Maturing an antibody Fv against a bacterial arsenate reductase, one mutant at a time

A glutamate on a helix is the most distinctive feature of this site: acidic, exposed, and followed along the chain by two more glutamates and a glutamine. The target is an arsenate reductase of the glutaredoxin type from Bacteriovoracales, and the binder is an antibody Fv. All structures and all binding outcomes here are computed; none has been measured.

Target sequence: MKKAILIHNPRCSKSRGAKEILEEQGIEFDTIDYLKDGLKEKLLSHLPSLLGLTYKEMVREKEDVYKELGLSNKNPSDKEWIQILMKHPILIERPIFIYGERAVVARPSELVTSIL
Starting design, the first reference: VH: QVQLTESGPGLVAPSQSLSITCTVSGFSLSDAWIHWVRQPPGKGLEWLVVISSSGTTYYNSALKSRLSISKDNSKSQVFLKMNSLQTDDTAMYYCARLLKKDYWGQGTTLTVSS VL: DIELTQSPATLSVTPGDSVSLSCRASQSIGKVLHWYQQKSHESPRLLIKYASTRMSGIPSRFSGSGSGTDFTLSINSVETEDFGMYFCQQSFGFPYTFGGGTKLEIK

Backbone model:
């Protein structure tokens, strides 16, 4: 059975749309409300490879926290990124659907089916 | 006892518009996606459109300019409209729950003839 | 749009024969392909979802296989109630699409 996880923000329309599509497809998956519950260090360490992205590519550059931390002018290490994202999960682009050894940022929501 | 029932005009003239209603029972439209699929006589199935539980819509690319879908959750009804009908729109029209569920209406026949 | 091509268009068989129906997708769709049966004057019925998962109540003589672009529905020892139309359908991407169908008929 492949591991299936939706990193979810209930207040985001794309995230709600992704969840609806996965449910209609009949996919069994766990949902993480990442703003309430946070993301674990182990998951954050694997996200770039699962997504095929760098940490900088998977974050929301327009967030106030991004600017406050001066991230456009910094080059954080992977360990530094993990700590930043654990402290400030709002920075993470959402939704993220993980299916086995692949993941996608589902913007638009329909992209969740591309990795099934 | 899940049920979907299509009702429509039966016979329409070319260039007119189609309006078909799918009435559902045994489940809430706020928890379901309702698809429309048509089948010309003696031919295959053609997917038309879906409305999601939250009201998001996805359309057949070739027919998008002529189709619209809406629903009224409180009446348990989904409405399909198609403009500028031609004779090749003659078909059996089904509303259905697909994938997670497999429930189809009995279909309603539309004949487009002058 | 993702095109599904079914072959053959018609299969004429005797009850007891085993058959394979082909569905080919115009691009890779993983395993996100489903098989429907439609008997005369009936609505379609889902047989197999996600290439190989048989729906509850579907006889074990039906099986599905494939991934990517090439998919097969197999019927071992066709029974008289199996005659009718068979369609593949993808839900990998919108718009959803059906194949053109294969007619299974008595020889």
């Amino acid at each position: 059975m492949k591991k299936a996880i939706l990193i979810h923000n209930p207040r985001c329309s794309k995230s709600r749309g992704a969840k609806e599509i996965l449910e209609e497809q009949g996919i069994e998956f766990d949902t993480i409300d990442y703003l309430k519950d946070g993301l674990k260090e182990k998951l954050l360490s694997h996200l770039p490879s699962l997504l095929g992205l760098t940490y900088k590519e998977m974050v929301r550059e327009k967030e106030d926290v991004y600017k406050e931390l001066g991230l456009s002018n910094k080059n954080p290490s992977d360990k530094e990124w993990i700590q930043i994202l654990m402290k400030h999960p709002i920075l993470i682009e959402r939704p993220i659907f993980i299916y086995g050894e692949r993941a996608v940022v589902a913007r638009p929501s329909e992209l969740v089916t591309s990795i099934l | 006892q899940v049920q979907l029932t299509e009702s429509g005009p039966g016979l329409v003239a070319p260039s007119q518009s189609l309006s078909i209603t799918c009435t559902v029972s045994g489940f809430s439209l706020s928890d379901a996606w309702i698809h429309w699929v048509r089948q010309p006589p003696g031919k295959g199935l053609e997917w038309l459109v879906v409305i999601s539980s939250s009201g998001t819509t996805y359309y057949n690319s070739a027919l998008k300019s002529r189709l619209s879908i809406s629903k009224d959750n409180s009446k348990s009804q989904v409405f399909l409209k198609m403009n500028s009908l031609q004779t090749d729109d003659t078909a059996m029209y089904y509303c259905a729950r697909l994938l997670k569920k497999d429930y189809w209406g009995q279909g309603t026949t539309l004949t487009v003839s002058s | 749009d993702i095109e599904l091509t079914q072959s053959p268009a018609t299969l004429s068989v005797t009850p007891g024969d085993s058959v394979s129906l082909s569905c080919r997708a115009s691009q890779s769709i993983g395993k996100v392909l489903h098989w429907y049966q439609q008997k005369s004057h009936e609505s379609p019925r889902l047989l197999i979802k996600y290439a190989s998962t048989r729906m509850s109540g579907i006889p074990s003589r039906f099986s599905g296989s494939g991934s990517g672009t090439d998919f097969t529905l197999s019927i071992n020892s066709v029974e008289t109630e199996d005659f009718g139309m068979y369609f593949c359908q993808q839900s990998f991407g919108f718009p959803y699409t059906f194949g053109g169908g294969t007619k299974l008929e008595i020889k």

Numbering runs sequentially along each chain, with H: and L: marking the binder's heavy and light chains. The distinctive glutamate is target E20. In the starting model, H:W33 packs against it, and H:S52, H:S53 and H:S54 hydrogen-bond to it. H:L99 and H:K100 cover the neighboring stretch from target E24 to G26, while the light chain holds target Q25, T113, S114 and L116. Each mutant below is compared with the reference, the best design so far.

Mutant 1. The mutations are T to I at position H:56 and Y to W at position H:58, both in CDR-H2. H:T56 only grazes target E20, while H:Y58 packs on target E110 and hydrogen-bonds to it. The mutant underperforms the reference in silico, so the reference stays. H:W58 keeps the hydrogen bond but now packs on target I21 instead of E110, and H:I56 makes only slight contact. Hydrogen bonds from H:H35 and L:Y96 also vanish. Tryptophan's larger ring probably fits less well here, though the two mutations are not separated.

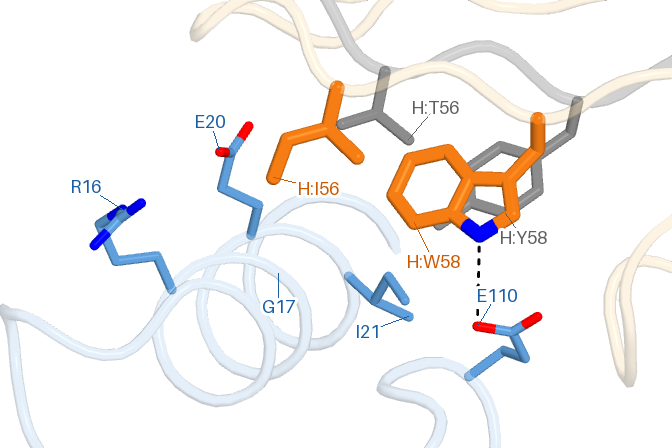
Close-up of Y to W at H:58 and T to I at H:56, with the old side chains gray, the new ones orange, and target residues including E20, I21 and E110 blue. Here and below, any dashes link polar atoms that lie close in one sampled model; the text follows the consensus of the predictions, so the two can differ.

Mutant 2. S becomes R at position H:52 in CDR-H2, and S becomes I at position L:91 in CDR-L3. H:S52 hydrogen-bonds to target E20; L:S91 hydrogen-bonds to target Q25 through both its backbone and its side chain. In silico, this mutant underperforms by a wide margin and is dropped. The model settles on no reliable placement, so no new contacts can be read. Arginine's charge might seem suited to a glutamate, but both new side chains are much bulkier than serine, which may be the problem.

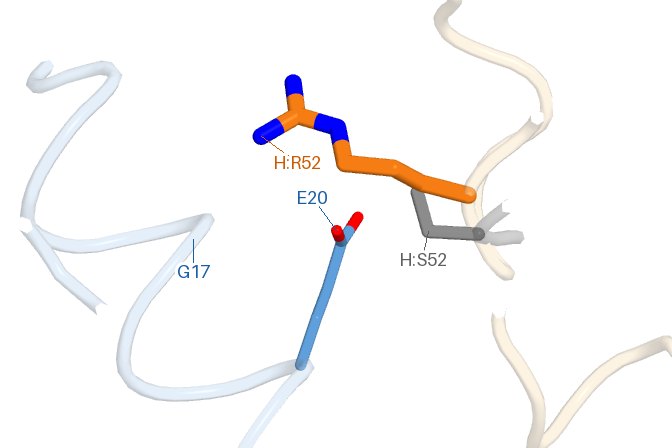
Close-up of S to R at H:52, beside target G17 and E20.

Mutant 3. The mutations are S to H at position H:54 in CDR-H2 and F to N at position L:92 in CDR-L3. H:S54 hydrogen-bonds to target E20 through backbone and side chain. L:F92 packs on target S114, and its backbone hydrogen-bonds to target T113. The reference far outperforms this mutant in silico and remains in place. H:H54 keeps one hydrogen bond to E20 but not the backbone one; L:N92 keeps its backbone bond but loses the packing. Asparagine lacks phenylalanine's aromatic surface, a likely part of the cost.

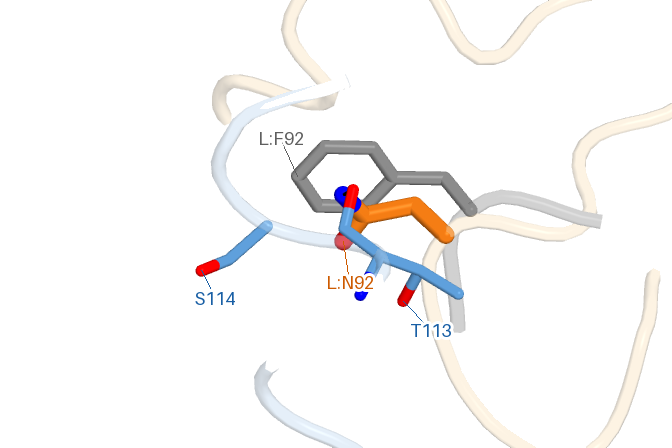
Close-up of F to N at L:92, beside target T113 and S114.

Mutant 4. L becomes A at position H:98 in CDR-H3, and S becomes D at position L:91 in CDR-L3. H:L98 lightly touches target E24, and L:S91 makes its paired hydrogen bonds to target Q25. The mutant underperforms in silico, and the reference is kept. L:D91 retains only the backbone bond, while neighboring H:L99 loses its packing on E24 and Q25. The smaller alanine may leave that loop less well supported, but the aspartate could equally be responsible.

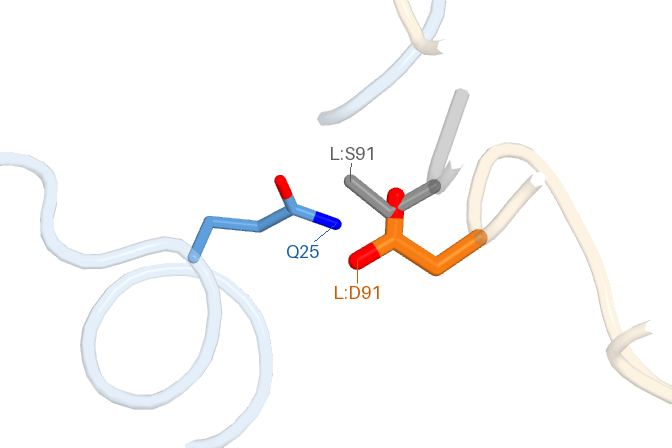
Close-up of S to D at L:91, beside target Q25.

Mutant 5. The mutations are S to Q at position H:53 in CDR-H2 and K to N at position H:101 in CDR-H3. H:S53 hydrogen-bonds to target E20, whereas H:K101 has no steady contact with the target. This mutant outperforms the reference in silico and replaces it, carrying both mutations forward. H:Q53 packs on E20 and hydrogen-bonds to target E23; H:N101 still touches nothing steadily. Glutamine's longer polar side chain plausibly explains the extra reach, though a contribution from H:N101 cannot be excluded.

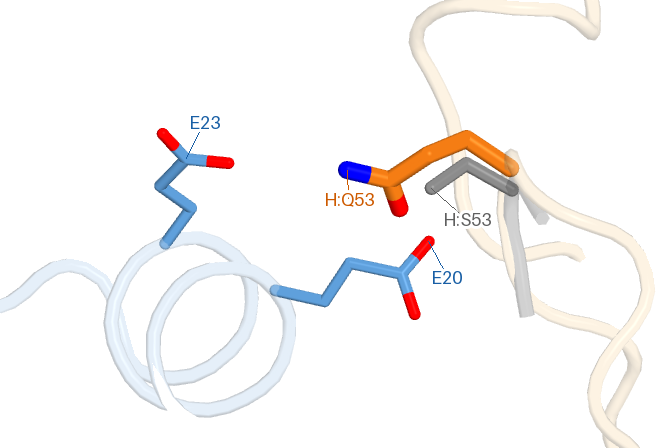
Close-up of S to Q at H:53, beside target E20 and E23.

Mutant 6. Three mutations come together: Q to M at position H:53, Y to F at position H:58, and G to Y at position L:30 in CDR-L1. H:Q53 has the contacts just described, H:Y58 packs on and hydrogen-bonds to target E110, and L:G30 lightly touches target L116. The outcome is a large loss: the mutant far underperforms in silico, and the reference stands. Its pose is too uncertain to yield contacts. Methionine and phenylalanine both lack the polar groups of the residues they replace, which may contribute.

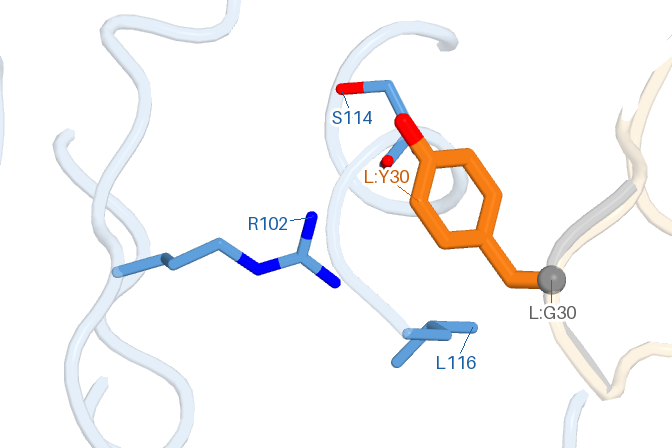
Close-up of G to Y at L:30, laid onto the earlier design's pose, beside target R102, S114 and L116.

Mutant 7. M becomes L at position L:55 in CDR-L2, and F becomes Y at position L:94 in CDR-L3. L:M55 has no steady target contact, while L:F94 packs on target E110. In silico the mutant outperforms the reference and becomes the new one, with both mutations kept. L:Y94 packs on E110 as before, and L:L55 remains without contact. Tyrosine's added polarity may suit an acidic neighbor, but the listed contacts do not change and so do not explain the gain.

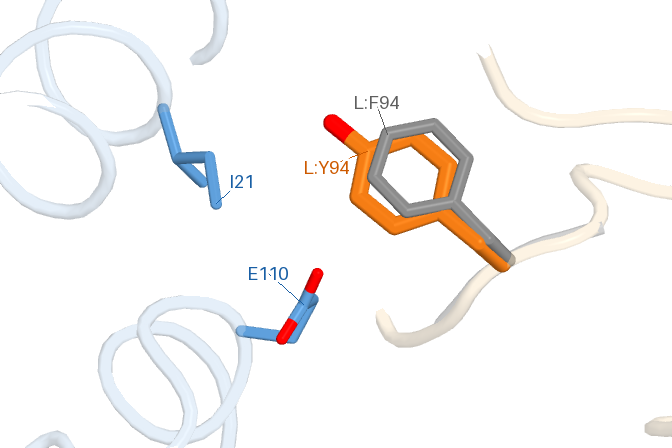
Close-up of F to Y at L:94, beside target I21 and E110.

Mutant 8. The mutations are T to E at position H:57 in CDR-H2, K to T at position L:31 in CDR-L1, and R to L at position L:54 in CDR-L2. Only L:K31 comes near the target, lightly touching L116. The mutant performs on par with the reference in silico, so the reference does not change. L:T31 has the same light touch, and L:Y50 gains packing on target I27. That extra contact brings no clear predicted benefit.

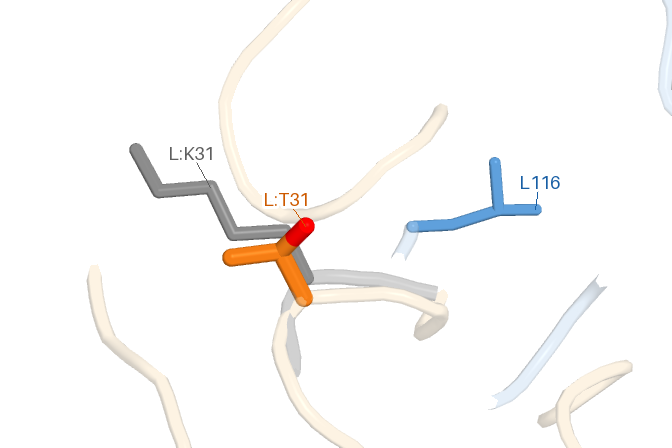
Close-up of K to T at L:31, beside target L116.

Mutant 9. K becomes R at position H:100 in CDR-H3, and S becomes K at position L:91 in CDR-L3. H:K100 joins target E24 by a backbone-to-backbone hydrogen bond and packs on target G26; L:S91 hydrogen-bonds twice to target Q25. The mutant falls far short of the reference in silico and is set aside. No dependable pose emerges. H:R100 keeps the positive charge, so charge loss there is not the explanation; the added bulk at either position may be.

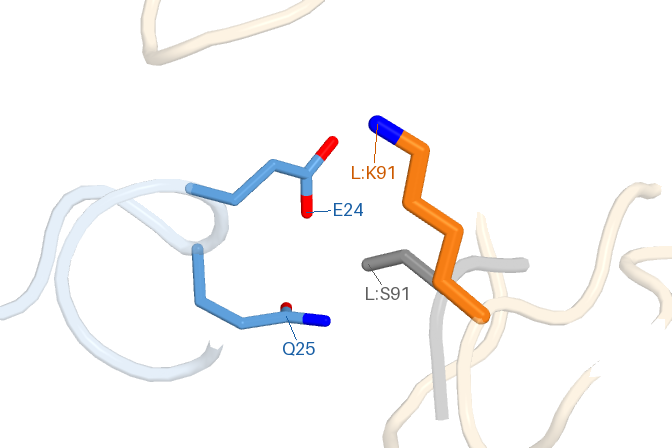
Close-up of S to K at L:91, beside target E24 and Q25.

Mutant 10. The mutations are T to E at position H:57, D to P at position H:102 in CDR-H3, and K to T at position L:31. Neither H:T57 nor H:D102 has a steady target contact, and L:K31 only skims target L116. The mutant outperforms the reference in silico and takes over, carrying all three mutations. H:K100 now packs on target E23 and E24 rather than G26, and L:Y50 packs on I27, while H:L99 loses its packing on E24. Lysine's positive charge suits these glutamates. Mutant 8 shared two of these mutations without gaining, but it also had L:L54, so H:P102 cannot be given sole credit.

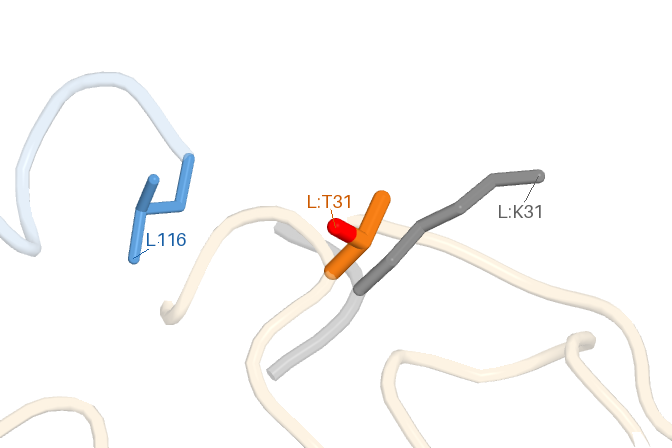
Close-up of K to T at L:31, seen against target L116.

Mutant 11. S becomes M at position H:54, V becomes A at position L:32 in CDR-L1, and F becomes L at position L:92. H:S54 hydrogen-bonds to target E20 through backbone and side chain, L:V32 packs on target L116, and L:F92 packs on T113 and S114 besides its backbone bond to T113. The mutant far underperforms in silico, leaving the reference unchanged. H:M54 packs on target R16 and E20 but keeps only the backbone bond; L:A32 loses steady contact, and L:L92 loses its packing. Smaller side chains on the light chain probably cover less surface.

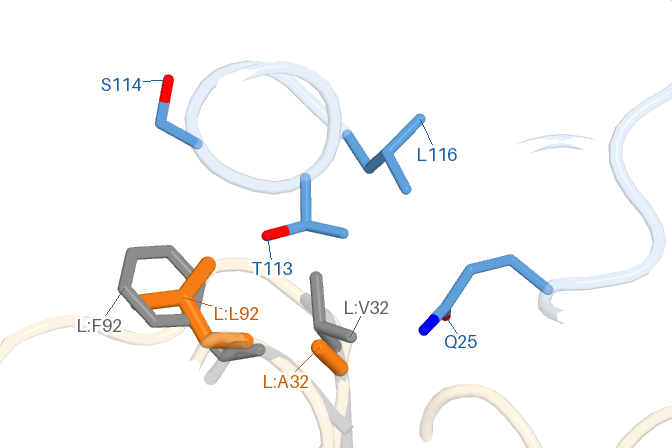
Close-up of F to L at L:92 and V to A at L:32, beside target Q25, T113, S114 and L116.

Mutant 12. The mutations are S to K at position H:52 and F to N at position L:92. H:S52 hydrogen-bonds to target E20, and L:F92 packs on target T113 and S114 while its backbone bonds to T113. In silico, the mutant trails the reference by a large margin and is not adopted. The pose is too uncertain to interpret contact by contact. As with arginine earlier, a positive charge near E20 does not rescue the design, perhaps because lysine is so much larger than serine.

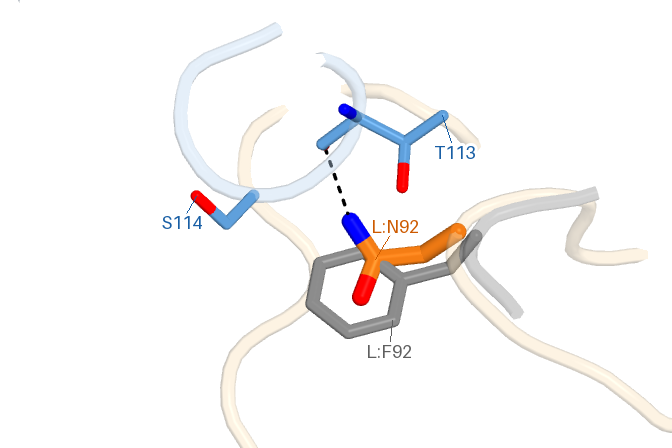
Close-up of F to N at L:92, with target T113 and S114 drawn.

Mutant 13. L becomes N at position H:99 in CDR-H3, and V becomes T at position L:32. H:L99 packs on target Q25, and L:V32 packs on target L116. The mutant far underperforms the reference in silico, and the reference holds. Yet H:N99 packs on both E24 and Q25 and hydrogen-bonds to E24, and L:T32 still packs on L116. Elsewhere, H:W33 loses its hydrogen bond to the E20 backbone and H:Y58 its bond to E110. Those losses may matter, but the contacts at the mutated positions do not explain the drop.

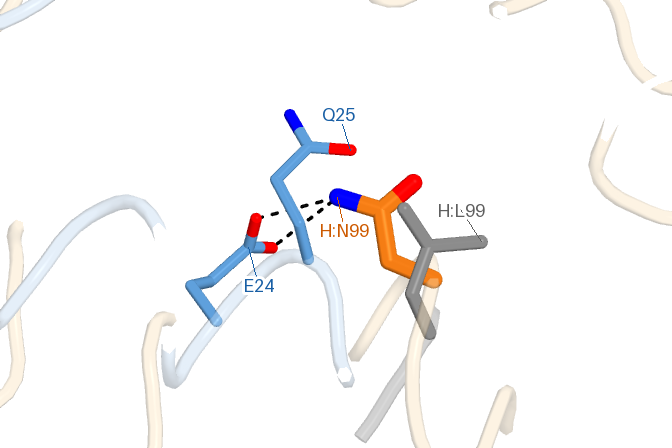
Close-up of L to N at H:99, beside target E24 and Q25.

Mutant 14. The mutations are W to Y at position H:33 in CDR-H1 and L to N at position H:99. H:W33 packs on target E20, I21 and E24 and hydrogen-bonds to the E20 backbone; H:L99 packs on Q25. The mutant far underperforms in silico, so the reference is retained. No trustworthy pose is available. Tyrosine is aromatic too, but smaller, and may cover less of the helix; H:N99 clouds that reading.

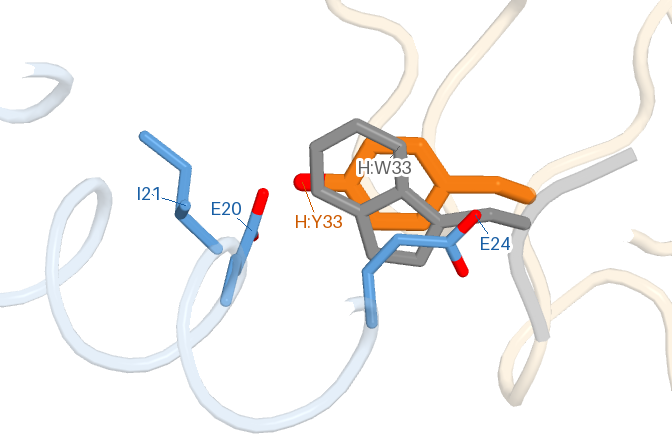
Close-up of W to Y at H:33, beside target E20, I21 and E24.

Mutant 15. S becomes N at position H:52, and Y becomes D at position H:58. H:S52 hydrogen-bonds to target E20, while H:Y58 packs on and hydrogen-bonds to target E110. The reference again far outperforms the mutant in silico and is kept. H:N52 merely brushes E20, and H:D58 has no steady contact. H:Q53 also loses its packing on E20. An aspartate facing a glutamate likely brings repulsion between like charges, though H:N52 may share the blame.

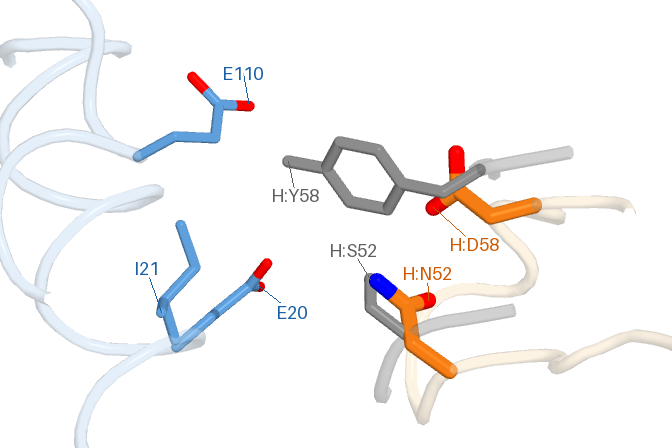
Close-up of Y to D at H:58 and S to N at H:52, beside target E20, I21 and E110.

The best design overall is therefore mutant 10, predicted to be far better than the start. It carries H:Q53, H:E57, H:N101, H:P102, L:T31, L:L55 and L:Y94.

Final design: VH: QVQLTESGPGLVAPSQSLSITCTVSGFSLSDAWIHWVRQPPGKGLEWLVVISQSGTEYYNSALKSRLSISKDNSKSQVFLKMNSLQTDDTAMYYCARLLKNPYWGQGTTLTVSS VL: DIELTQSPATLSVTPGDSVSLSCRASQSIGTVLHWYQQKSHESPRLLIKYASTRLSGIPSRFSGSGSGTDFTLSINSVETEDFGMYFCQQSFGYPYTFGGGTKLEIK

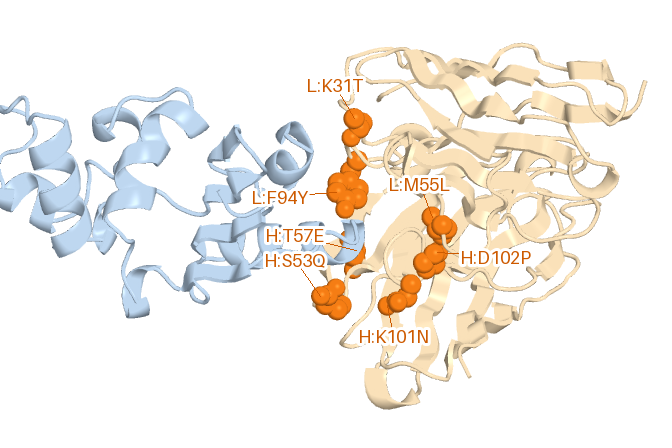
The whole final complex, with the target pale blue, the binder pale orange, and side chains that differ from the start shown as orange spheres.

What this target wants from a binder

The predictions favor a broad aromatic at H:33 over the helix, with small serines at H:52 and H:54 beside target E20. Every larger replacement tried at those serines came with a loss, even positively charged ones. At H:53, by contrast, a longer polar glutamine is favored, as it can reach E23. Tyrosine at H:58 suits E110 better than tryptophan, phenylalanine or aspartate did, and H:100 seems best left as lysine.

Around Q25, the predictions favor serine at L:91 and leucine at H:99. On the light chain, they favor phenylalanine at L:92 against T113 and S114, valine at L:32 against L116, and tyrosine at L:94 near E110. Avoid bulk at the serine positions, acid facing E110, and trimming L:92. These lessons remain tentative because every mutant combined mutations, and some gains arrived with changes that touch nothing on the target.